The target is a plasmid stabilization system protein from Alphaproteobacteria.

Target sequence: MTEERFEVELTQGAEDDLETIHVYLAEHRSAEAAESLLDAFLEKIHTLERYPDRGSIPKELETLGIREFRQVLLDPYRLIYRVIGSKVFILVIADGRRDMQALLERRLLAR

Starting nanobody, numbered sequentially along the chain: DVQLQASGGGSVQAGGSLRLSCVASQNMSFSYELGWYRQVPGSQRERVALIAFNLEYIAGSVEGRFTISRDNAKNSIYLQMNNLKPEDSAVYYCRAKTFLDYWGQGTQVTVSS

Here is the predicted structure of the unmutated complex.
């Protein structure tokens, strides 16, 4: 029996998010902090390759009846993603202590 | 199952350059954690370089001298090593990691004074 494997991709927005966070940590914390973030992020990616359905539905979207997005936590960051077929698309990576309602509406729901 | 074949090692004078290659038996998506590690006998392997998605890591000891790159059409990753020093002498291993962890067989780099 072959284990099902999902291919994880980042949208351009999520790539920009990740780079912004990584640069911030390297410049304002340390090179070690930036490296640790990268390692933790990659561990989350490997989990999504196997178990993308285990992520929770963002509360901000669920109260609007929107259930097509999921999230996993990389404290303090939230990784917001959507599963389509055998692919996982990471759409937003953001500090969860921000005003997430406005951010998610702008990034996921805006035309 | 991914198999990795590393090559490009050899002997070189200090100040010289080498380019290591690692060919995978199948396509590696951008989510693969692709890296180069090195090991001197009696020591633990150390990470030299890593590439995944739009991010790269280069160890401080080789920053400005080594560059990692990938070529998806050839299922390959590379380590360009410039201005080599005797302390860079080691066996260099490539690694490809998803939820499974794959290592190449290693290639020896020897830098003489």
């Amino acid at each position: 029996m072959t284990e099902e494997r999902f291919e994880v991709e980042l949208t351009q927005g999520a790539e920009d998010d990740l780079e912004t966070i990584h640069v911030y940590l390297a410049e304002h914390r340390s090179a070690e902090a930036a490296e640790s973030l990268l390692d933790a992020f990659l561990e989350k990616i490997h989990t999504l390759e196997r178990y993308p359905d285990r992520g929770s539905i963002p509360k901000e979207l669920e109260t609007l009846g929107i259930r097509e997005f999921r999230q996993v936590l990389l404290d303090p960051y939230r990784l917001i993603y959507r599963v389509i077929g055998s692919k996982v698309f990471i759409l937003v990576i953001a500090d969860g202590r921000r005003d997430m309602q406005a951010l998610l509406e702008r990034r996921l729901l805006a035309r | 199952d991914v198999q990795l074949q590393a090559s490009g090692g050899g002997s070189v004078q200090a100040g010289g350059s080498l380019r290591l290659s690692c060919v995978a038996s199948q396509n590696m998506s951008f989510s693969y954690e692709l890296g180069w590690y090195r090991q001197v006998p009696g020591s633990q392997r150390e990470r030299v370089a890593l590439i995944a998605f739009n991010l790269e890591y280069i160890a401080g000891s080789v920053e400005g001298r080594f560059t990692i790159s990938r070529d998806n059409a050839k299922n390959s990753i590379y380590l360009q090593m410039n201005n080599l020093k005797p302390e860079d002498s080691a066996v260099y291993y490539c690694r490809a990691k998803t939820f499974l962890d794959y290592w190449g067989q290693g290639t020896q780099v020897t830098v003489s004074s």

All structures and binding effects here are computed predictions, and none is an experimental measurement.

The first variant carries p.Phe30Arg in the binder's CDR1, where the phenylalanine makes no lasting contact with the target. As a result of this edit, predicted affinity increases. Arg30 forms a salt bridge with the target's Glu15, so the gain probably comes from giving an idle position a charge that complements an acidic neighbor. This variant becomes the working design.

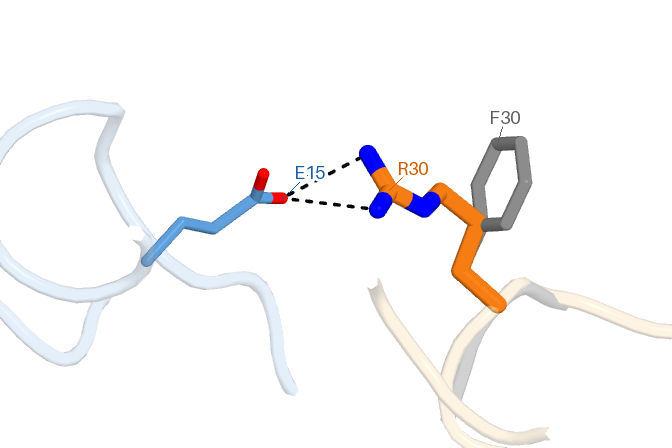
The p.Phe30Arg edit beside target Glu15, with the old side chain gray, the new one orange and target residues blue. Only one of the repeated predictions is pictured each time, with dashes for its possible hydrogen bonds; the description keeps to bonds found in a majority of the models.

Next come p.Glu33Asp in CDR1 with p.Ala52Tyr and p.Tyr57Phe in CDR2. The binder's Glu33 and Ala52 both rest against target Leu42, and its Tyr57 against target Glu35. Modelled binding after these edits is greatly improved, and all three are carried forward.

The binder settles into a shifted pose. Asp33 keeps Leu42 and adds a hydrogen bond to target His46, Tyr52 spreads across target Leu10, Leu42 and Ile45, and Phe57 meets target His22 and Leu38. The binder's Phe53 leaves target Phe41, Leu42 and Ile45 for Glu9 and Glu15, while staying on Leu10. A large ring plausibly covers the hydrophobic patch better than alanine can, but no edit can be credited separately.

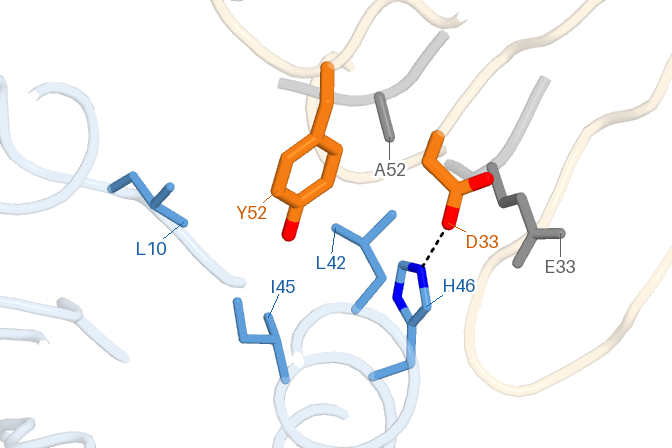
The p.Ala52Tyr and p.Glu33Asp edits with target Leu10, Leu42, Ile45 and His46.

Consider p.Phe99Leu in CDR3, where the ring lies against the target's Thr47, Arg50 and Tyr51 and the backbone hydrogen-bonds to its Glu49. Relative to the working design, predicted affinity is neither appreciably raised nor lowered. Leu99 keeps the backbone bond and touches target His46, Glu49 and Arg50, which suggests that aromaticity is dispensable here. The working design retains Phe99.

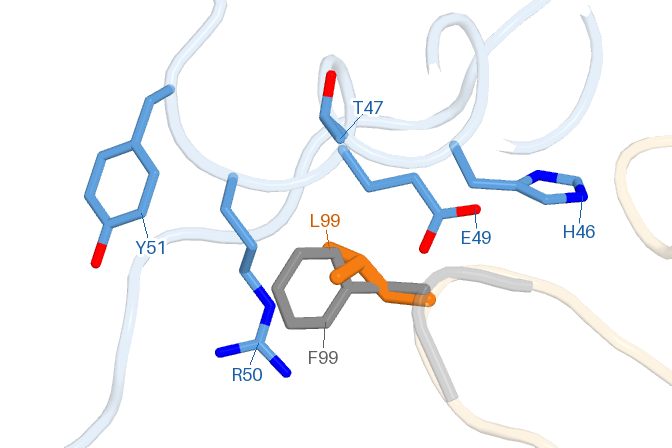
The p.Phe99Leu edit with target His46, Thr47, Glu49, Arg50 and Tyr51.

Another variant combines p.Arg30Gln, p.Asp33Ser and p.Leu55Gln. In the current pose, the binder's Arg30 only grazes target Glu9 and Glu15, Asp33 engages Leu42 and His46, and Leu55 in CDR2 lies against Glu15, Leu18 and Glu19. This variant's predicted grip is far looser than the working design's. It cannot be placed reliably on the target. Losing the aspartate's hydrogen bond or the leucine's nonpolar surface could each contribute.

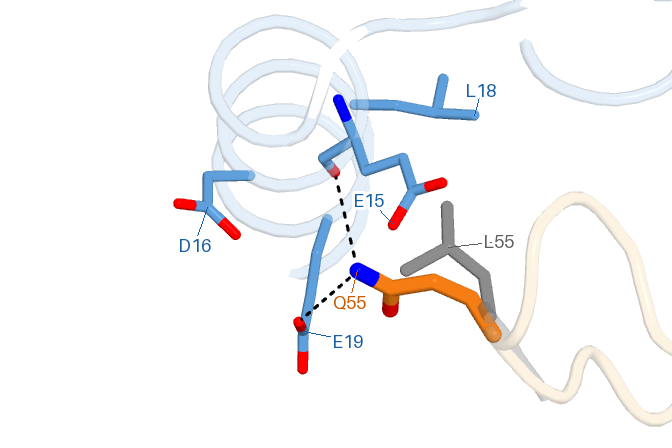
The p.Leu55Gln edit with target Glu15, Asp16, Leu18 and Glu19.

The edit p.Phe53Leu replaces a CDR2 ring that spans the target's Glu9, Leu10 and Glu15. Computed binding after this edit is much weaker. Leu53 reaches only Leu10, the neighboring binder residue Asn54 loses its backbone hydrogen bond and packing with Glu15, and the binder's Lys97 stops packing against target His46. The broad ring seems both to cover the target and to position the loop around it.

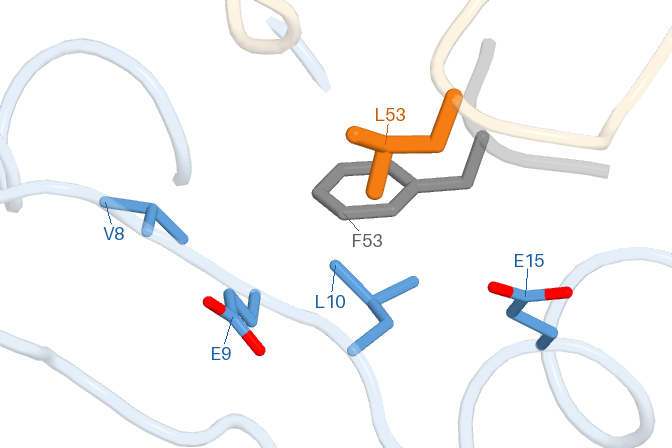
The p.Phe53Leu edit with target Val8, Glu9, Leu10 and Glu15.

With p.Leu55Phe, a ring replaces the leucine that sits against the target's helical Glu15, Leu18 and Glu19. Given this edit, the binder's hold is expected to loosen sharply. Phe55 keeps Glu19 but otherwise moves to target His22 and Leu38. The binder's Leu50 loses Leu38, and its Lys97 loses a backbone hydrogen bond to target His46. The rigid ring probably fits the leucine's site poorly and disturbs other contacts.

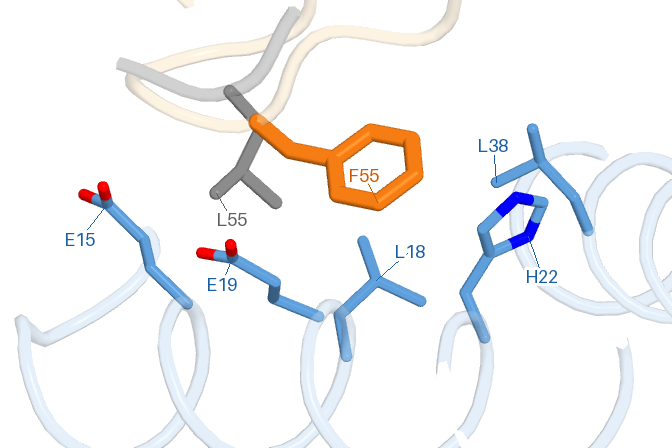
The p.Leu55Phe edit with target Glu15, Leu18, Glu19, His22 and Leu38.

At the same position, p.Leu55Met offers target Glu15, Leu18 and Glu19 an unbranched side chain. With this edit, predicted affinity roughly holds. Met55 keeps all of the leucine's partners, although the binder's Phe53 loses touch with Glu15. A flexible, nonpolar chain of similar volume can apparently adapt where a ring cannot. Leu55 stays in the working design.

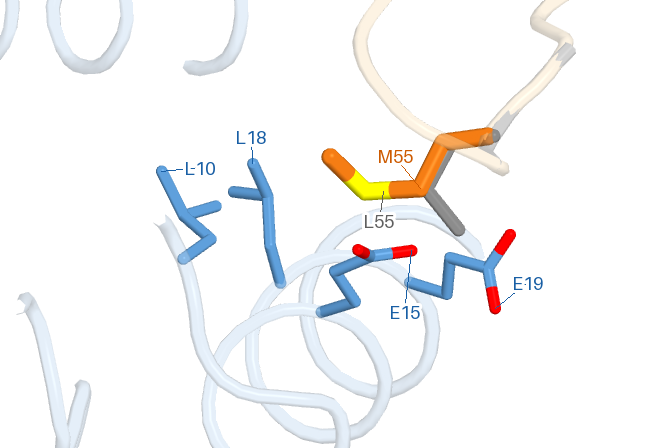
The p.Leu55Met edit with target Leu10, Glu15, Leu18 and Glu19.

In CDR3, p.Lys97Tyr replaces a lysine that forms a salt bridge with target Glu43, leans on target His46 and hydrogen-bonds to that histidine through its backbone. Modelled binding after the edit is greatly reduced. No dependable pose emerges. Tyrosine cannot supply the positive charge, and its ring may be hard to accommodate where a slender chain lay.

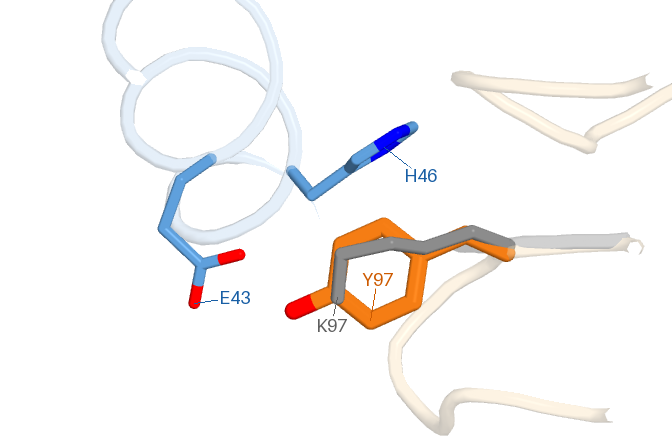
The p.Lys97Tyr edit, laid onto the working design's pose, with target Glu43 and His46.

Consider p.Asp33Asn, p.Phe99Gly and p.Leu100Gly together. The binder's Asp33 contacts target Leu42 and His46, Phe99 contacts Thr47, Glu49, Arg50 and Tyr51, and Leu100 in CDR3 just brushes Arg50. Relative to the working design, predicted affinity is lowered substantially. Asn33 keeps Leu42 without the His46 hydrogen bond, and the glycines make almost no contact. The pose shifts, moving the binder's Tyr52 from target Leu10 and Ile45 to Leu18, Leu38 and Phe41. The missing bond and a barer, more flexible CDR3 are both plausible causes.

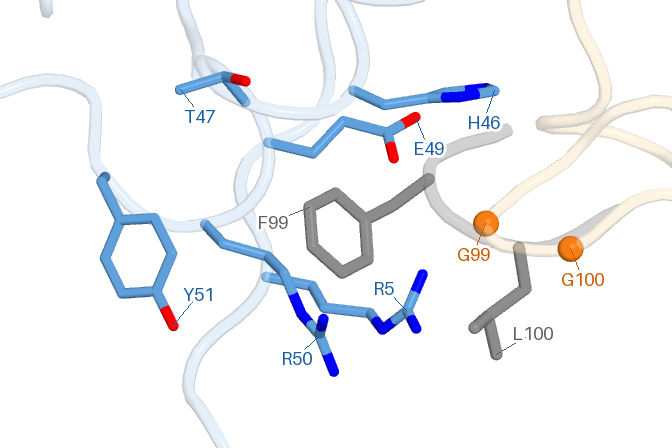
The p.Phe99Gly and p.Leu100Gly edits with target Arg5, His46, Thr47, Glu49, Arg50 and Tyr51.

A different combination joins p.Asp33Asn to p.Leu34Val and p.Lys97Arg. The binder's Leu34 in CDR1 has no regular target partner, whereas Asp33 and Lys97 both engage target His46, along with Leu42 and Glu43 respectively. This variant's computed grip is much looser than the working design's. Neither Asn33 nor Val34 makes a stable contact, Arg97 pairs with target Asp39 instead of Glu43, and CDR2 loses contacts with target Leu10 and Glu15. Conservative edits can evidently reorganize an interface, though their separate effects are unknown.

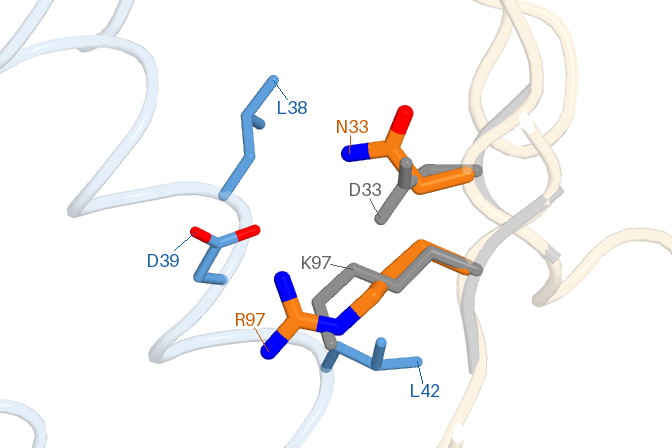
The p.Lys97Arg and p.Asp33Asn edits, with the old binder laid onto the new pose, beside target Leu38, Asp39 and Leu42.

On its own, p.Asp33Gly removes the side chain that touches target Leu42 and hydrogen-bonds to target His46. Predicted binding after this edit is far weaker. Gly33 scarcely reaches Leu42, and the binder's Tyr52 slips off target Leu10 and Ile45 toward Leu18. A new hydrogen bond from the binder's Ser31 to target Glu49 does not compensate. Asp33 may therefore help hold the whole interface in register.

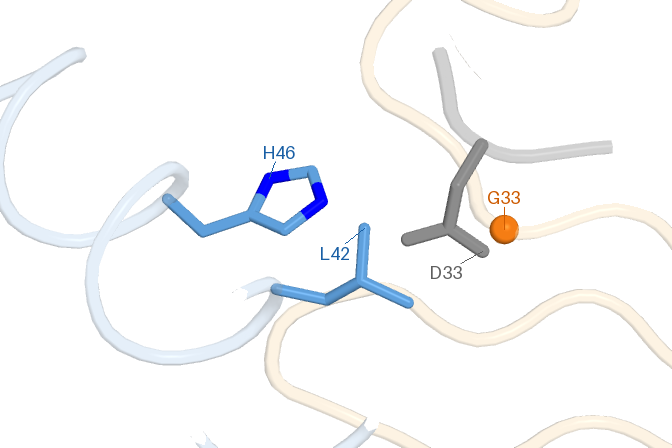
The p.Asp33Gly edit with target Leu42 and His46.

Now take p.Ser31His, p.Tyr52Ser and p.Leu55Val. The binder's Ser31 in CDR1 skims target Val8, His46 and Glu49, Tyr52 covers Leu10, Leu42 and Ile45, and Leu55 meets Glu15, Leu18 and Glu19. With these edits present, the binder's hold is expected to loosen greatly. Its placement becomes uncertain. Less hydrophobic coverage from CDR2 is one likely reason and crowding at position 31 another.

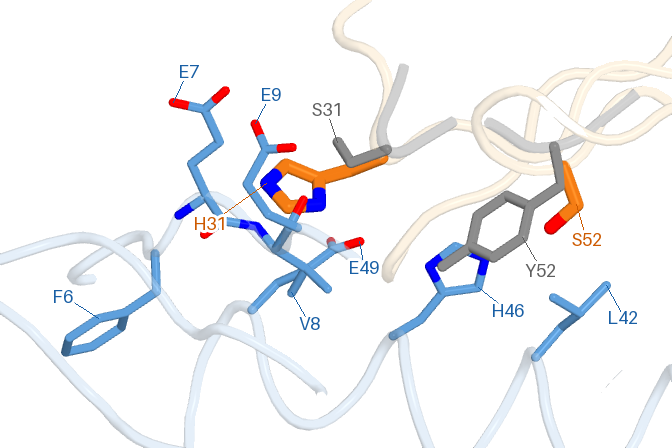
The p.Ser31His and p.Tyr52Ser edits, laid onto the working design's pose, with target Phe6, Glu7, Val8, Glu9, Leu42, His46 and Glu49.

The edit p.Phe57Leu shrinks the CDR2 side chain that bridges the target's His22 and Leu38. As a result, predicted affinity decreases steeply. Leu57 still touches His22 but no longer reaches Leu38. Hydrophobicity alone appears insufficient, and the ring's reach is probably what suits this site.

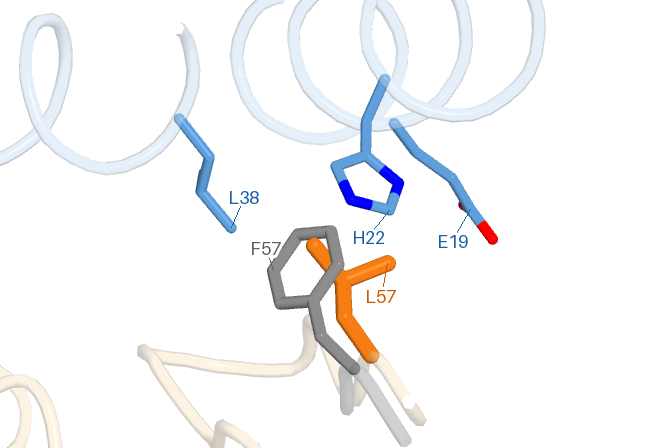
The p.Phe57Leu edit with target Glu19, His22 and Leu38.

One variant brings together p.Ser31Val, p.Phe53Trp and p.Phe99Tyr. The binder's Ser31 lies lightly against target Val8, His46 and Glu49, Phe53 covers Glu9, Leu10 and Glu15, and Phe99 meets Thr47, Glu49, Arg50 and Tyr51. Modelled binding after these edits is much reduced. There is no trustworthy pose to inspect. Every replacement is larger than the original, so crowding is possible, but it cannot be traced to one position.

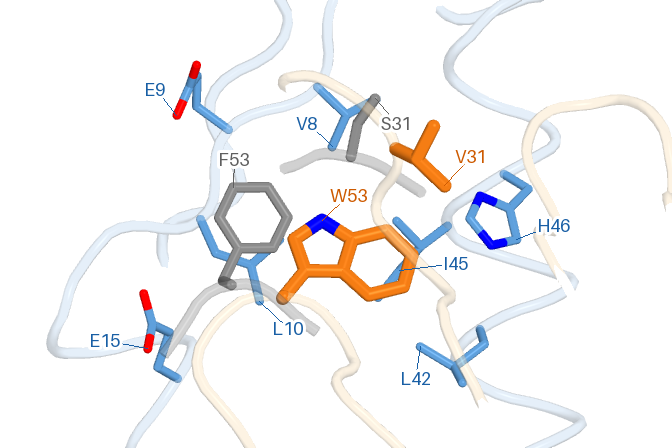
The p.Phe53Trp and p.Ser31Val edits, laid onto the working design's pose, with target Val8, Glu9, Leu10, Glu15, Leu42, Ile45 and His46.

Consider p.Asp33Val, which presents a branched, nonpolar side chain to the aspartate's partners, target Leu42 and His46. Relative to the working design, computed affinity is lowered a great deal. The binder finds no well-defined position. Valine might seem a good neighbor for Leu42, but like glycine it has no side-chain group to bond with His46, which points to the importance of that polar contact.

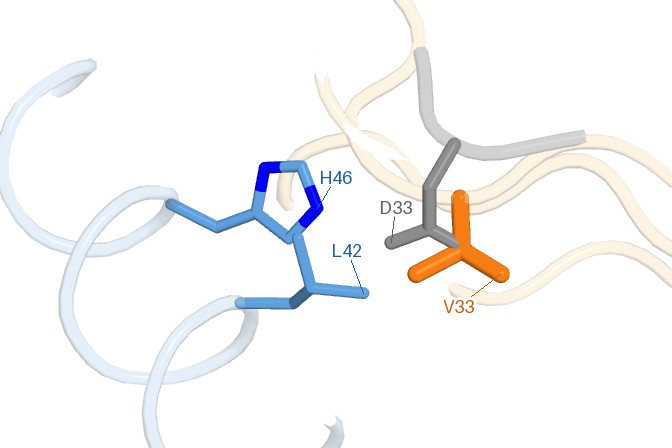
The p.Asp33Val edit, laid onto the working design's pose, with target Leu42 and His46.

Back in CDR3, p.Phe99Ile replaces the ring lying on target Thr47, Arg50 and Tyr51. This variant's predicted grip is about as tight as before. Ile99 preserves the backbone hydrogen bond to target Glu49 and nestles against Glu49 and Arg50. As with leucine, that bond and a sizeable nonpolar side chain seem to suffice. The working design is unchanged.

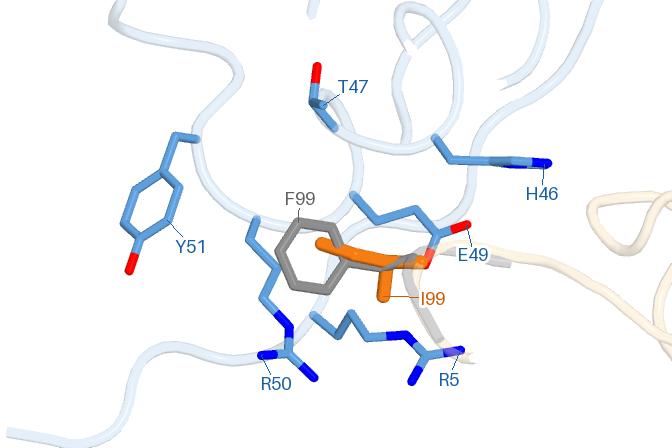
The p.Phe99Ile edit with target Arg5, His46, Thr47, Glu49, Arg50 and Tyr51.

The edits p.Phe53Trp, p.Leu55Thr and p.Phe99Ala alter the binder residues centered on target Leu10, Leu18 and Arg50, respectively. Predicted binding after these edits is much weaker. Trp53 hydrogen-bonds to the backbone of target Val8 and lies against Val8, Leu10, Ile45 and His46. Thr55 hydrogen-bonds to target Glu15 but gives up Leu18 and Glu19, and Ala99 keeps only its backbone bond to target Glu49. The new hydrogen bonds apparently fail to repay the lost packing, though no single edit can be blamed.

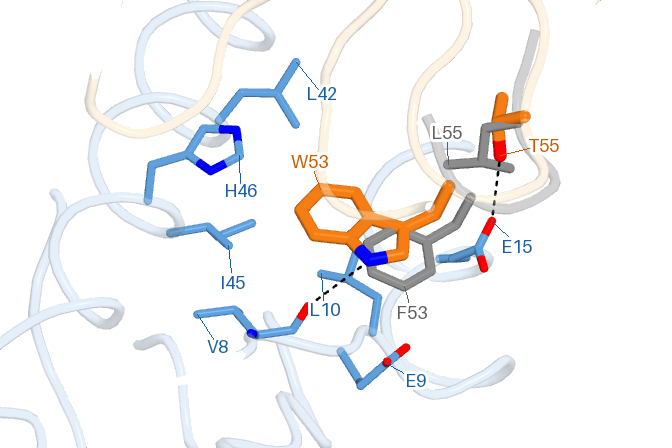
The p.Phe53Trp and p.Leu55Thr edits with target Val8, Glu9, Leu10, Glu15, Leu42, Ile45 and His46.

In CDR1, p.Ser31Trp enlarges a residue that makes only glancing contact with target Val8, His46 and Glu49. With this edit present, the binder's hold is expected to loosen drastically. No convincing pose is found. A likely explanation is that the serine sits in a gap too narrow for an indole ring, so light contact need not mean spare room.

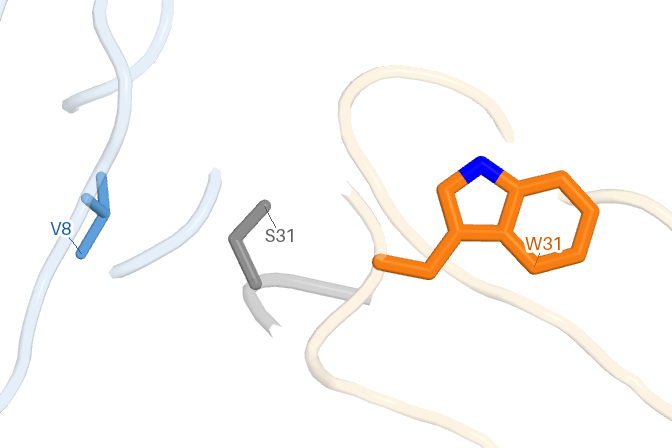
The p.Ser31Trp edit, laid onto the working design's pose, with target Val8.

The best design overall carries p.Phe30Arg, p.Glu33Asp, p.Ala52Tyr and p.Tyr57Phe. Its interface is modelled with confidence, and it is predicted to bind far better than the starting nanobody.

Final sequence: DVQLQASGGGSVQAGGSLRLSCVASQNMSRSYDLGWYRQVPGSQRERVALIYFNLEFIAGSVEGRFTISRDNAKNSIYLQMNNLKPEDSAVYYCRAKTFLDYWGQGTQVTVSS

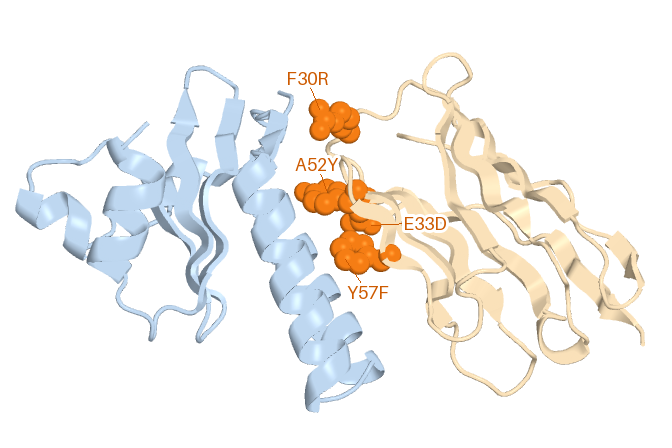
The whole final complex, with the target pale blue, the binder pale orange and the side chains that differ from the start as orange spheres.

Against this target, the predictions favor an aromatic CDR2: Tyr52 over target Leu10, Leu42 and Ile45, Phe53 across Glu9, Leu10 and Glu15, and Phe57 between His22 and Leu38. Binder position 55 suits leucine or methionine against target Leu18. Polar anchors accompany this packing, with Asp33 bonded to target His46 and Lys97 to Glu43 and His46. The binder's Asn54 bonds to target Glu15 and its framework Arg47 pairs with Glu35 and Asp39, though neither was edited. Binder position 99 accepts phenylalanine, leucine or isoleucine, each keeping the backbone bond to target Glu49. Arg30 helps in the starting pose but has little contact in the final one.

The predictions argue against shrinking the binder's rings at 53 and 57 to leucine, putting a ring at 55 or 97, removing the polar side chain at 33, or adding great bulk at 31.